A surface that mixes exposed hydrophobic side chains, open backbone groups and arginines poses a problem of balance: a binder must cover the oily parts without stranding the polar groups beside them. The target here, a plasmid stabilization system protein from Hyphomicrobiales, presented such a surface to an antibody Fv.

Target sequence: MKLVFDDQALADIENIFRWISQDNAAAAKAVVDRLLGSIELLISFPLIGRVGRESGTFEWVVPRLPYIVVYEIHQHADQVLITAVFHGAQDRSRDTEDSE

Starting Fv: VH: QVQLVQSGAEVKKPGSSVKVSCKASGGTLRNLNINWVRQAPGQGLEWMGGIDPDYGIANYAQKFQGRVTITADKSTSTAYMELSSLRSEDTAVYYCARLRKDEETGGILMDVWGQGTTVTVSS VL: QSVLTQPPSASGTPGQRVTISCSGSSSLMNNGLLNWYQQLPGTAPKLLIYDDDYRPSGVPDRFSGSKSGTSASLAISGLQSEDEADYYCAAITGSSDGQVFGGGIKLTVL

The predicted pose of the binder on its target:
């Protein structure tokens, strides 16, 4: 399997870096490096995520970080497509308010 | 509870192949990710690869890439590991194990193990 | 390429506390996915600790895990004769290797 990031996922990761960088650039790099290293686990273990909220997606809670990775498994292309990365607490709150 | 039962011991000649089976029973068979770990006599554990039977996706450790094939048959709840071009260094006990995820922690762990299959490669 | 290092052996007497160590690179140790396995003689490995310090149901509370920096420890308090076994740390990795085991440590109970 190979990792492919779509434009939204790349933007999400850049926004995480930028937000942390405002206070501490070394911490921002460390968090993003760890996030990317954790996302690489999907190369060897693509099915560790739960079935995502959107059809055809999976969601994986990054260990010991507050981020959830959204991805798709494209078996015919031998790839894992990363489609989004979000902060679990903020998006869970928004989703709860939309549950009607 | 899920149980994993492996096929019996094998004696093989160098250059041949071996295929070990791992049958899962009990519980729900969904999301069974079967991984293979070997242990040479007096040595440590070595991960070989794994497969998810639902998707037929197999992944292999670099050391075994090209010699190992891991497959699954969902209709019989059985995974297979085939190792080709056997050498004396391939003499080992071969284990299958269920790889599981912990939804709360994001953890990845092997919580159920087969009994092991001894493969002896000798001339 | 990726290596987890464990001492080859340790020993203790019944009732005492023993600590078993494991170390590796920061890339192996920092993702919070370090597991410990116990292997009794002649048996398959058994999961003992996962995610650095979490103890699964059915494992006695005298077993505990901890990690600081690039070093991890498995502590066994109230040592018993049935604790005589090999103990492996294992890391989940995003490399093509998927999972890396330490060389194992033989614990002898005297």
């Amino acid at each position: 399997m190979k990792l492919v990031f779509d434009d939204q996922a790349l933007a999400d990761i850049e926004n995480i870096f930028r937000w942390i960088s405002q206070d501490n650039a070394a911490a921002a790099k460390a968090v993003v490096d760890r996030l990317l290293g954790s996302i690489e686990l999907l190369i060897s273990f693509p099915l560790i995520g739960r079935v995502g909220r959107e059809s055809g997606t999976f969601e994986w809670v990054v260990p010991r970080l507050p981020y959830i990775v959204v991805y798709e498994i494209h078996q015919h292309a031998d790839q894992v497509l990363i489609t989004a990365v979000f902060h679990g607490a903020q998006d869970r709150s928004r989703d709860t308010e939309d549950s009607e | 509870q899920v149980q994993l039962v492996q096929s019996g011991a094998e004696v093989k000649k160098p250059g041949s192949s071996v295929k070990v089976s791992c049958k899962a029973s009990g519980g729900t068979l969904r999301n069974l990710n079967i991984n293979w770990v070997r242990q040479a006599p007096g040595q440590g554990l070595e991960w070989m690869g794994g497969i998810d039977p639902d998707y037929g996706i197999a992944n292999y450790a670099q050391k075994f890439q090209g010699r190992v094939t891991i497959t699954a048959d969902k209709s019989t709840s059985t995974a297979y590991m085939e190792l080709s071009s056997l050498r004396s260094e391939d003499t080992a006990v071969y284990y299958c194990a269920r790889l599981r995820k912990d939804e709360e922690t994001g953890g990845i762990l092997m919580d159920v193990w087969g009994q092991g299959t001894t493969v002896t490669v000798s001339s | 390429q990726s290596v987890l290092t464990q001492p080859p052996s340790a020993s203790g007497t019944p009732g005492q506390r023993v600590t078993i160590s494991c170390s590796g690179s920061s890339s192996l140790m920092n993702n919070g996915l370090l597991n410990w396995y116990q292997q009794l003689p002649g048996t398959a490995p058994k999961l003992l600790i996962y995610d650095d310090d979490y103890r699964p149901s059915g494992v006695p509370d005298r077993f505990s895990g901890s990690k600081s920096g690039t070093s991890a420890s498995l502590a066994i308090s109230g040592l018993q004769s049935e604790d005589e076994a090999d103990y492996y740390c294992a890391a989940i990795t995003g490399s093509s290797d998927g999972q890396v085991f330490g060389g194992g440590i033989k614990l002898t109970v005297l």

All structures and outcomes were computed by a predictive model, and none was checked by experiment. Numbering is sequential along each chain. Binder residues are labelled VH or VL, and unlabelled residues belong to the target.

At the start, VH W47, VH L99 and VL I92 gathered around target F45. CDR-H2 covered L47, CDR-H3 met I48, and aspartates in CDR-L2 paired with R64.

## Design 1: VH D52S + Y55L

The VH D52S + Y55L mutant was predicted to bind about as well as the starting Fv, which remained the current lead. Both CDR-H2 positions still touched target L47. The leucine kept the tyrosine's backbone hydrogen bond to Q75 but exchanged F58 for I73, while VH K101 lost its bond to the G49 backbone. Smaller side chains apparently sufficed to cover L47.

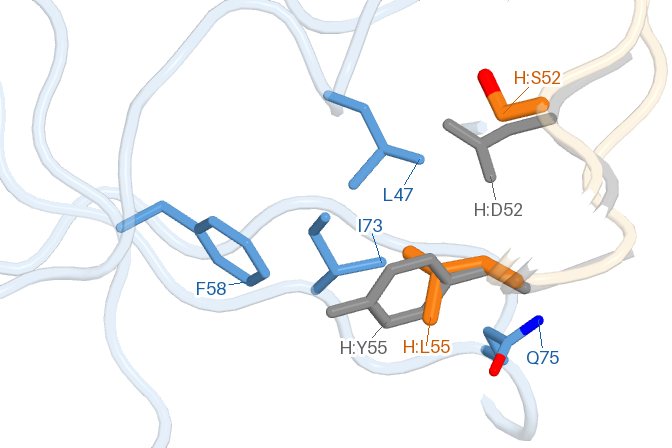
VH D52S + Y55L near target L47, F58, I73 and Q75, with old side chains gray, new ones orange and target residues blue. Throughout, dashed lines are the polar contacts of just the one model drawn; a bond that most other predictions lack is treated as absent in the text.

## Design 2: VL N31M

The computed effect of VL N31M on binding was neutral, and the swap was not kept. In CDR-L1, asparagine had only grazed target R34, S38 and P63, whereas methionine rested against G37 and L41. The bond from VH K101 to G49 again disappeared, perhaps offsetting the added nonpolar contact.

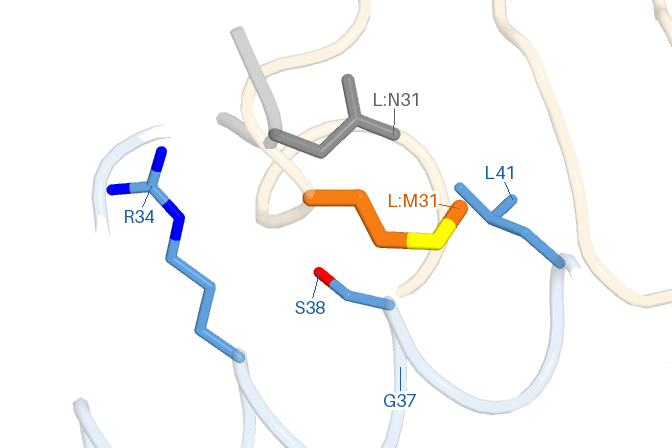
VL N31M beside target R34, G37, S38 and L41.

## Design 3: VH I108V

With VH I108V, predicted binding improved greatly, and this design became the current lead. Valine, one carbon smaller, still met target I48. The gains lay elsewhere in CDR-H3: VH K101 bonded to the L47 backbone, VH E103 reached R50, and the backbone of VH G106 bonded to W60. Trimming the side chain probably let the loop settle more closely.

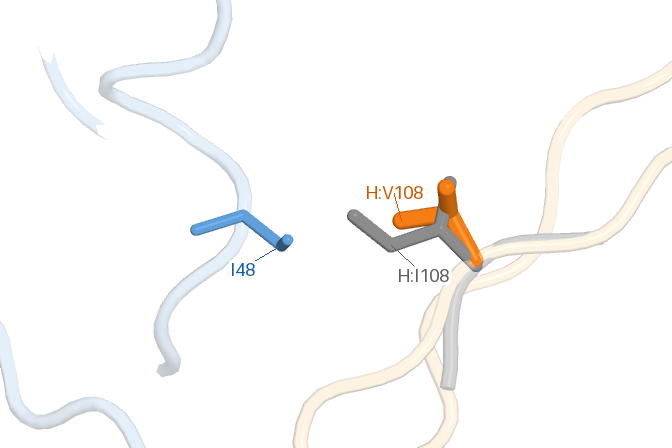
VH I108V at target I48, with the old binder laid onto the new pose.

## Design 4: VL S95Y

Variant VL S95Y showed a large loss in predicted affinity. The CDR-L3 serine had skimmed target S44, while tyrosine lay against E40 and I43 on the helix. New contacts formed with S44 and P46, and VL N31 lost one with S38. The contacts did not explain so large a loss, although the ring may have been too bulky here.

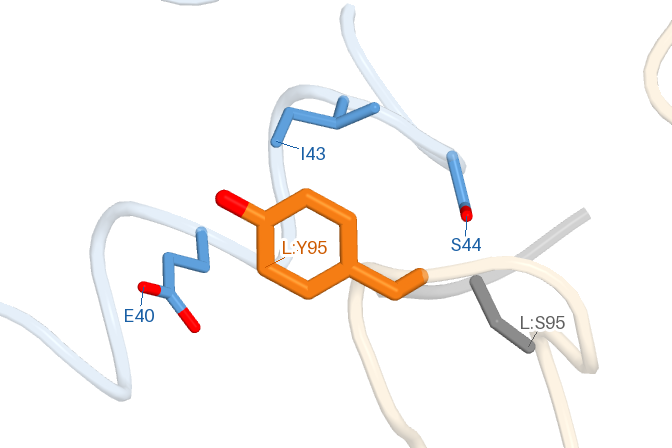
VL S95Y near target E40, I43 and S44.

## Design 5: VH G106H

After the swap VH G106H, modelled affinity worsened. Histidine touched target V61 and P63, but the glycine's backbone bond to W60 vanished and the binder shifted. Despite gains at L41, S44 and R64, VH K101 lost its bond to L47 and VH E103 left R50. Glycine permits close approaches and unusual backbone angles, either of which this loop may have needed.

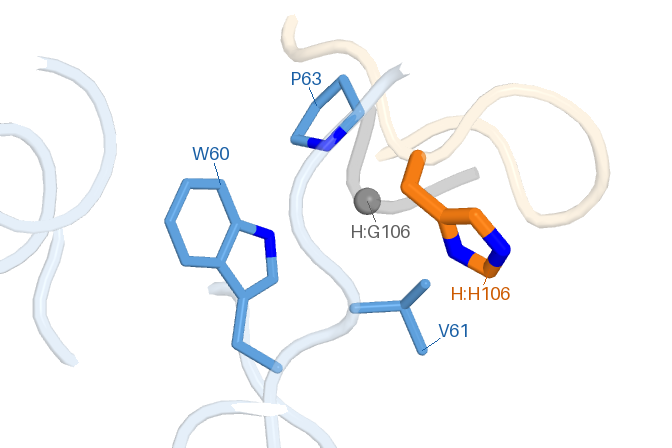
VH G106H beside target W60, V61 and P63.

## Design 6: VH K101I

For VH K101I, the prediction was a large loss of binding relative to the current lead. Isoleucine preserved the contact with target I48 but could not replace the lysine's hydrogen bond to the L47 backbone. VL L33 also parted from R64. Even beside a hydrophobic target residue, this position seemed to need a polar tip.

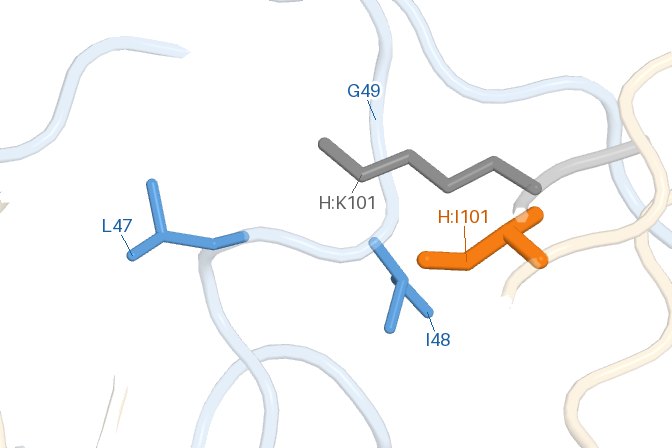
VH K101I near target L47, I48 and G49.

## Design 7: VH R98K + VL N30H

The VH R98K + VL N30H mutant was expected to bind much as the current lead did, and neither swap was kept. Neither side chain at VH 98 held a lasting target contact. At VL 30, glancing contacts with R34 and S38 gave way to a backbone bond to R34. VH Y55 also reached V51 and VL N31 reached L41, with no evident net benefit.

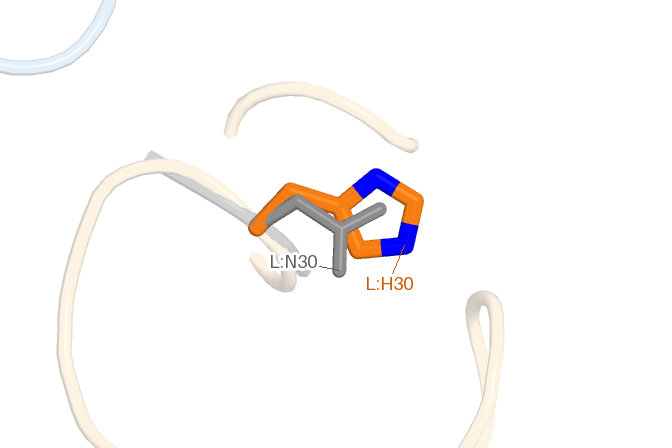
VL N30H, with no target residue near enough to be drawn.

## Design 8: VH G106L

The computed effect of VH G106L on binding was strongly unfavorable. Leucine leaned on target V61, and the binder moved. As with histidine, the hydrogen bonds to W60 and L47 and the contact with R50 were lost. A new bond from VH K101 to the I48 backbone and contacts at L41 and S44 evidently did not compensate.

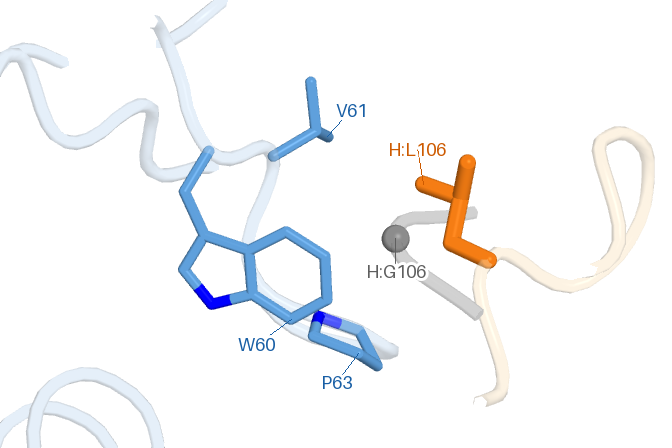
VH G106L beside target W60, V61 and P63.

## Design 9: VH E103Y

With VH E103Y, predicted binding deteriorated sharply. Glutamate had lain against target R50, and tyrosine touched both R50 and G49. The swap thus widened the contact but removed a negative charge next to an arginine, suggesting that charge mattered more than coverage.

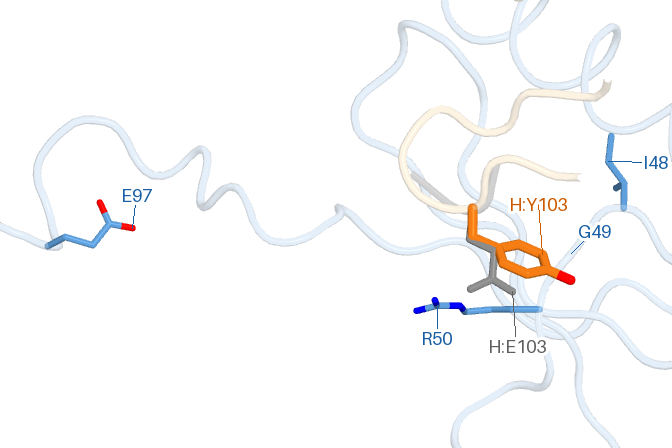
VH E103Y near target I48, G49, R50 and E97.

## Design 10: VH T28V

Variant VH T28V showed a loss in predicted affinity. Neither threonine nor valine at this CDR-H1 position engaged the target consistently. On the other chain, VL N31 lost its contacts with G37 and S38, including a hydrogen bond. How removing a hydroxyl led to this was unclear.

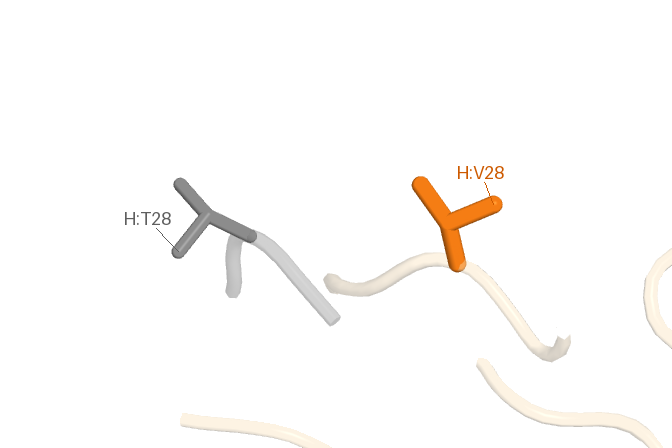
VH T28V, with the old binder laid onto the new pose and no target residue close enough to show.

## Design 11: VH G106V

After the swap VH G106V, modelled affinity fell. Valine touched target W60 in place of the glycine's backbone bond, and in the shifted pose VH K101 left I48 and VH E103 left R50. Three different side chains had now displaced the binder and cost the same W60 bond, which pointed to a need for glycine itself.

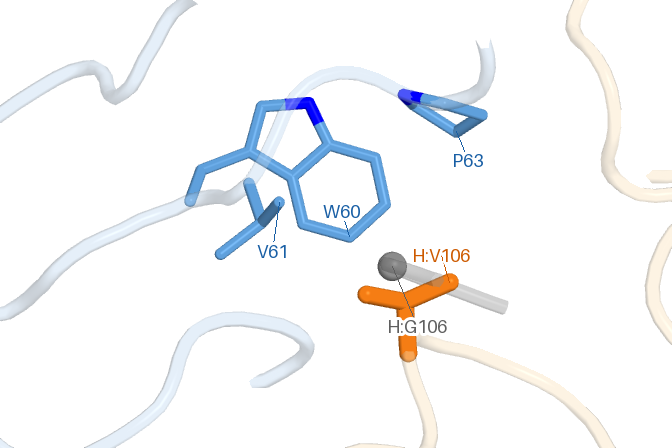
VH G106V beside target W60, V61 and P63.

## Design 12: VL Y50L

For VL Y50L, the prediction was a large loss of binding. This framework position had no stable target contact before or after, yet the pose changed. Hydrogen bonds to L47, W60 and S38 broke, although VH K101 reached W60 and VL D51 gained a salt bridge to R64. The aromatic ring may have braced the binding loops from behind.

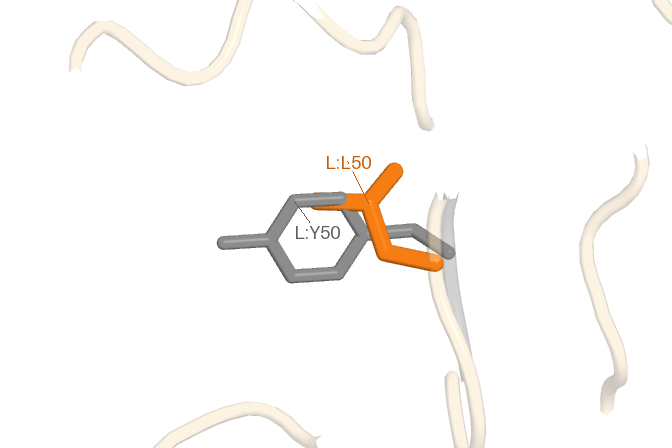
VL Y50L, with the old binder laid onto the new pose and no target residue within drawing range.

## Design 13: VH D52N + K101Q

The VH D52N + K101Q mutant was predicted to bind more tightly and became the current lead. Asparagine kept the aspartate's contact with target L47, now without a charge. Glutamine left the lysine's partners, L47 and I48, to lie along W60 and V61 and bond to the V61 backbone.

As the binder shifted, VH N31 and VH N33 bonded to the backbone at G49 and L47, respectively, and VH L99 reached I48. These gains apparently outweighed the lost bonds from VH G106 to W60 and VL N31 to S38. Neither swap was tried alone, so the credit belonged to the pair.

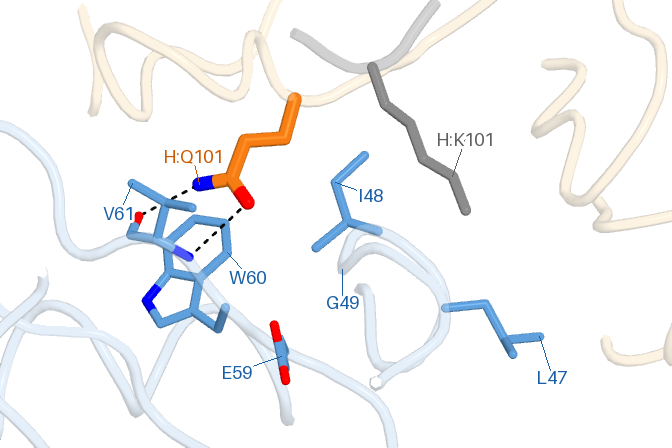
VH K101Q among target L47, I48, G49, E59, W60 and V61.

## Design 14: VH N52I

The computed effect of VH N52I on binding was unfavorable. Isoleucine still touched target L47, but its neighbors rearranged. VH Y55 left L47 and F58 for V51, VH I57 reached F58, and VH N31 lost its bond to G49. A branched hydrophobic side chain may have crowded a space that suited small polar ones.

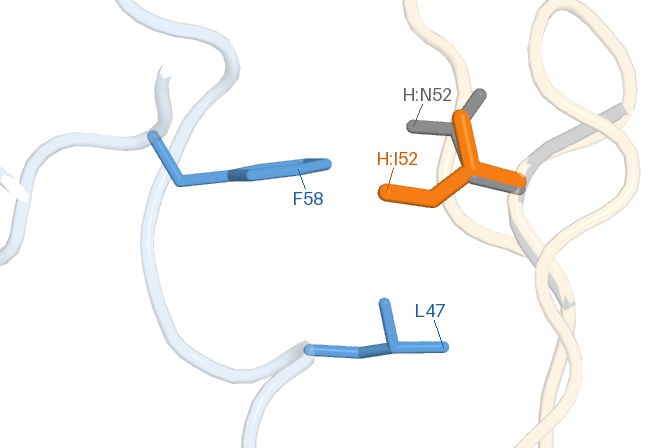
VH N52I near target L47 and F58, with the old binder laid onto the new pose.

## Design 15: VH N33E

With VH N33E, predicted binding held steady, and the current lead was unchanged. Glutamate gave up the asparagine's bond to the target L47 backbone and only brushed F45, L47 and I48. That bond therefore seemed dispensable, perhaps because forming it meant giving up similar bonds to water.

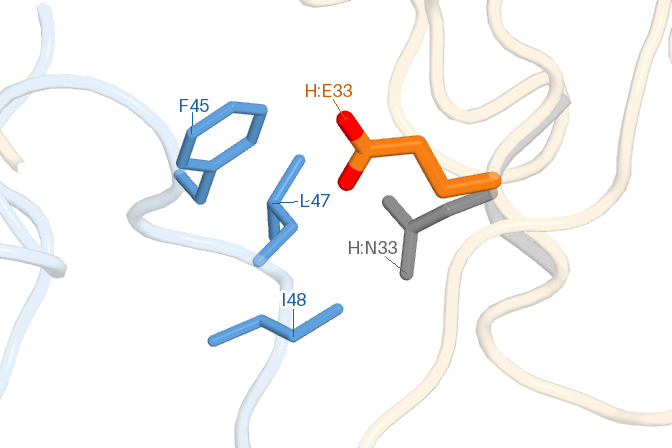
VH N33E beside target F45, L47 and I48.

## Design 16: VH P53L

Variant VH P53L showed a gain in predicted affinity and became the current lead. Neither residue made a persistent target contact, so the contacts offered no explanation. Removing proline's constraint on the backbone may have eased the fit of CDR-H2.

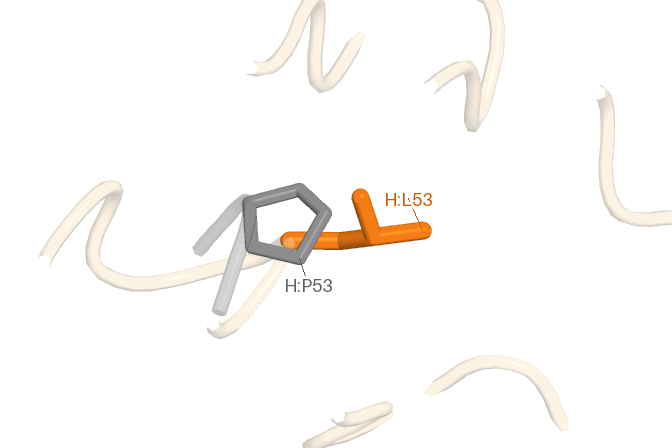
VH P53L, with no target residue near enough to be drawn.

## What the predictions favored

Design 16 was the best overall, carrying VH D52N + P53L + K101Q + I108V. It was predicted to bind far better than the start, and its interface was modelled with confidence.

Final Fv: VH: QVQLVQSGAEVKKPGSSVKVSCKASGGTLRNLNINWVRQAPGQGLEWMGGINLDYGIANYAQKFQGRVTITADKSTSTAYMELSSLRSEDTAVYYCARLRQDEETGGVLMDVWGQGTTVTVSS VL: QSVLTQPPSASGTPGQRVTISCSGSSSLMNNGLLNWYQQLPGTAPKLLIYDDDYRPSGVPDRFSGSKSGTSASLAISGLQSEDEADYYCAAITGSSDGQVFGGGIKLTVL

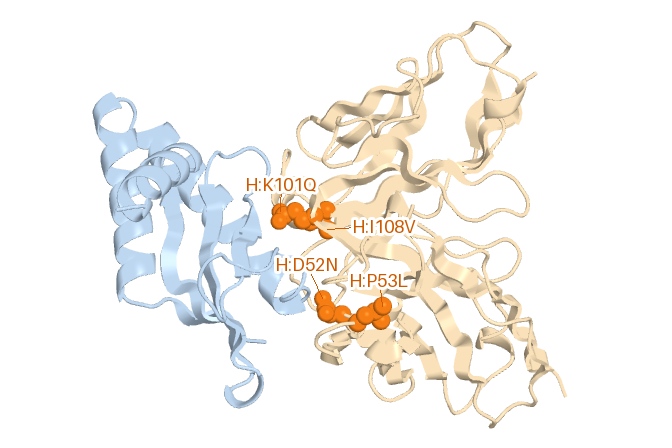
The whole final complex, with the target pale blue, the binder pale orange and the side chains that differ from the start as orange spheres.

The predictions favored a closely fitted hydrophobic center. VH W47, VH L99 and VL I92 covered target F45, VH Y55 and VH I57 covered L47, and VL L33 met L41 and P63. Against I48, valine at VH 108 did far better than isoleucine.

Around this center they favored polar groups facing the target backbone and acids facing its arginines. VH Q101 bonded to V61, VH N31 to G49 and VH N59 to S44, while VH E103 paired with R50, and VL D51 and VL D53 with R64. Glutamine at VH 101 was preferred as a pair with asparagine at VH 52. Away from direct contact, the preferred residues were leucine at VH 53, threonine at VH 28 and tyrosine at VL 50.

The predictions argued against replacing glycine at VH 106, placing isoleucine at VH 52 or VH 101, and placing tyrosine at VH 103 or VL 95. On this target, extra hydrophobic bulk appeared to be a poor trade for loop fit, a backbone hydrogen bond or a matched charge.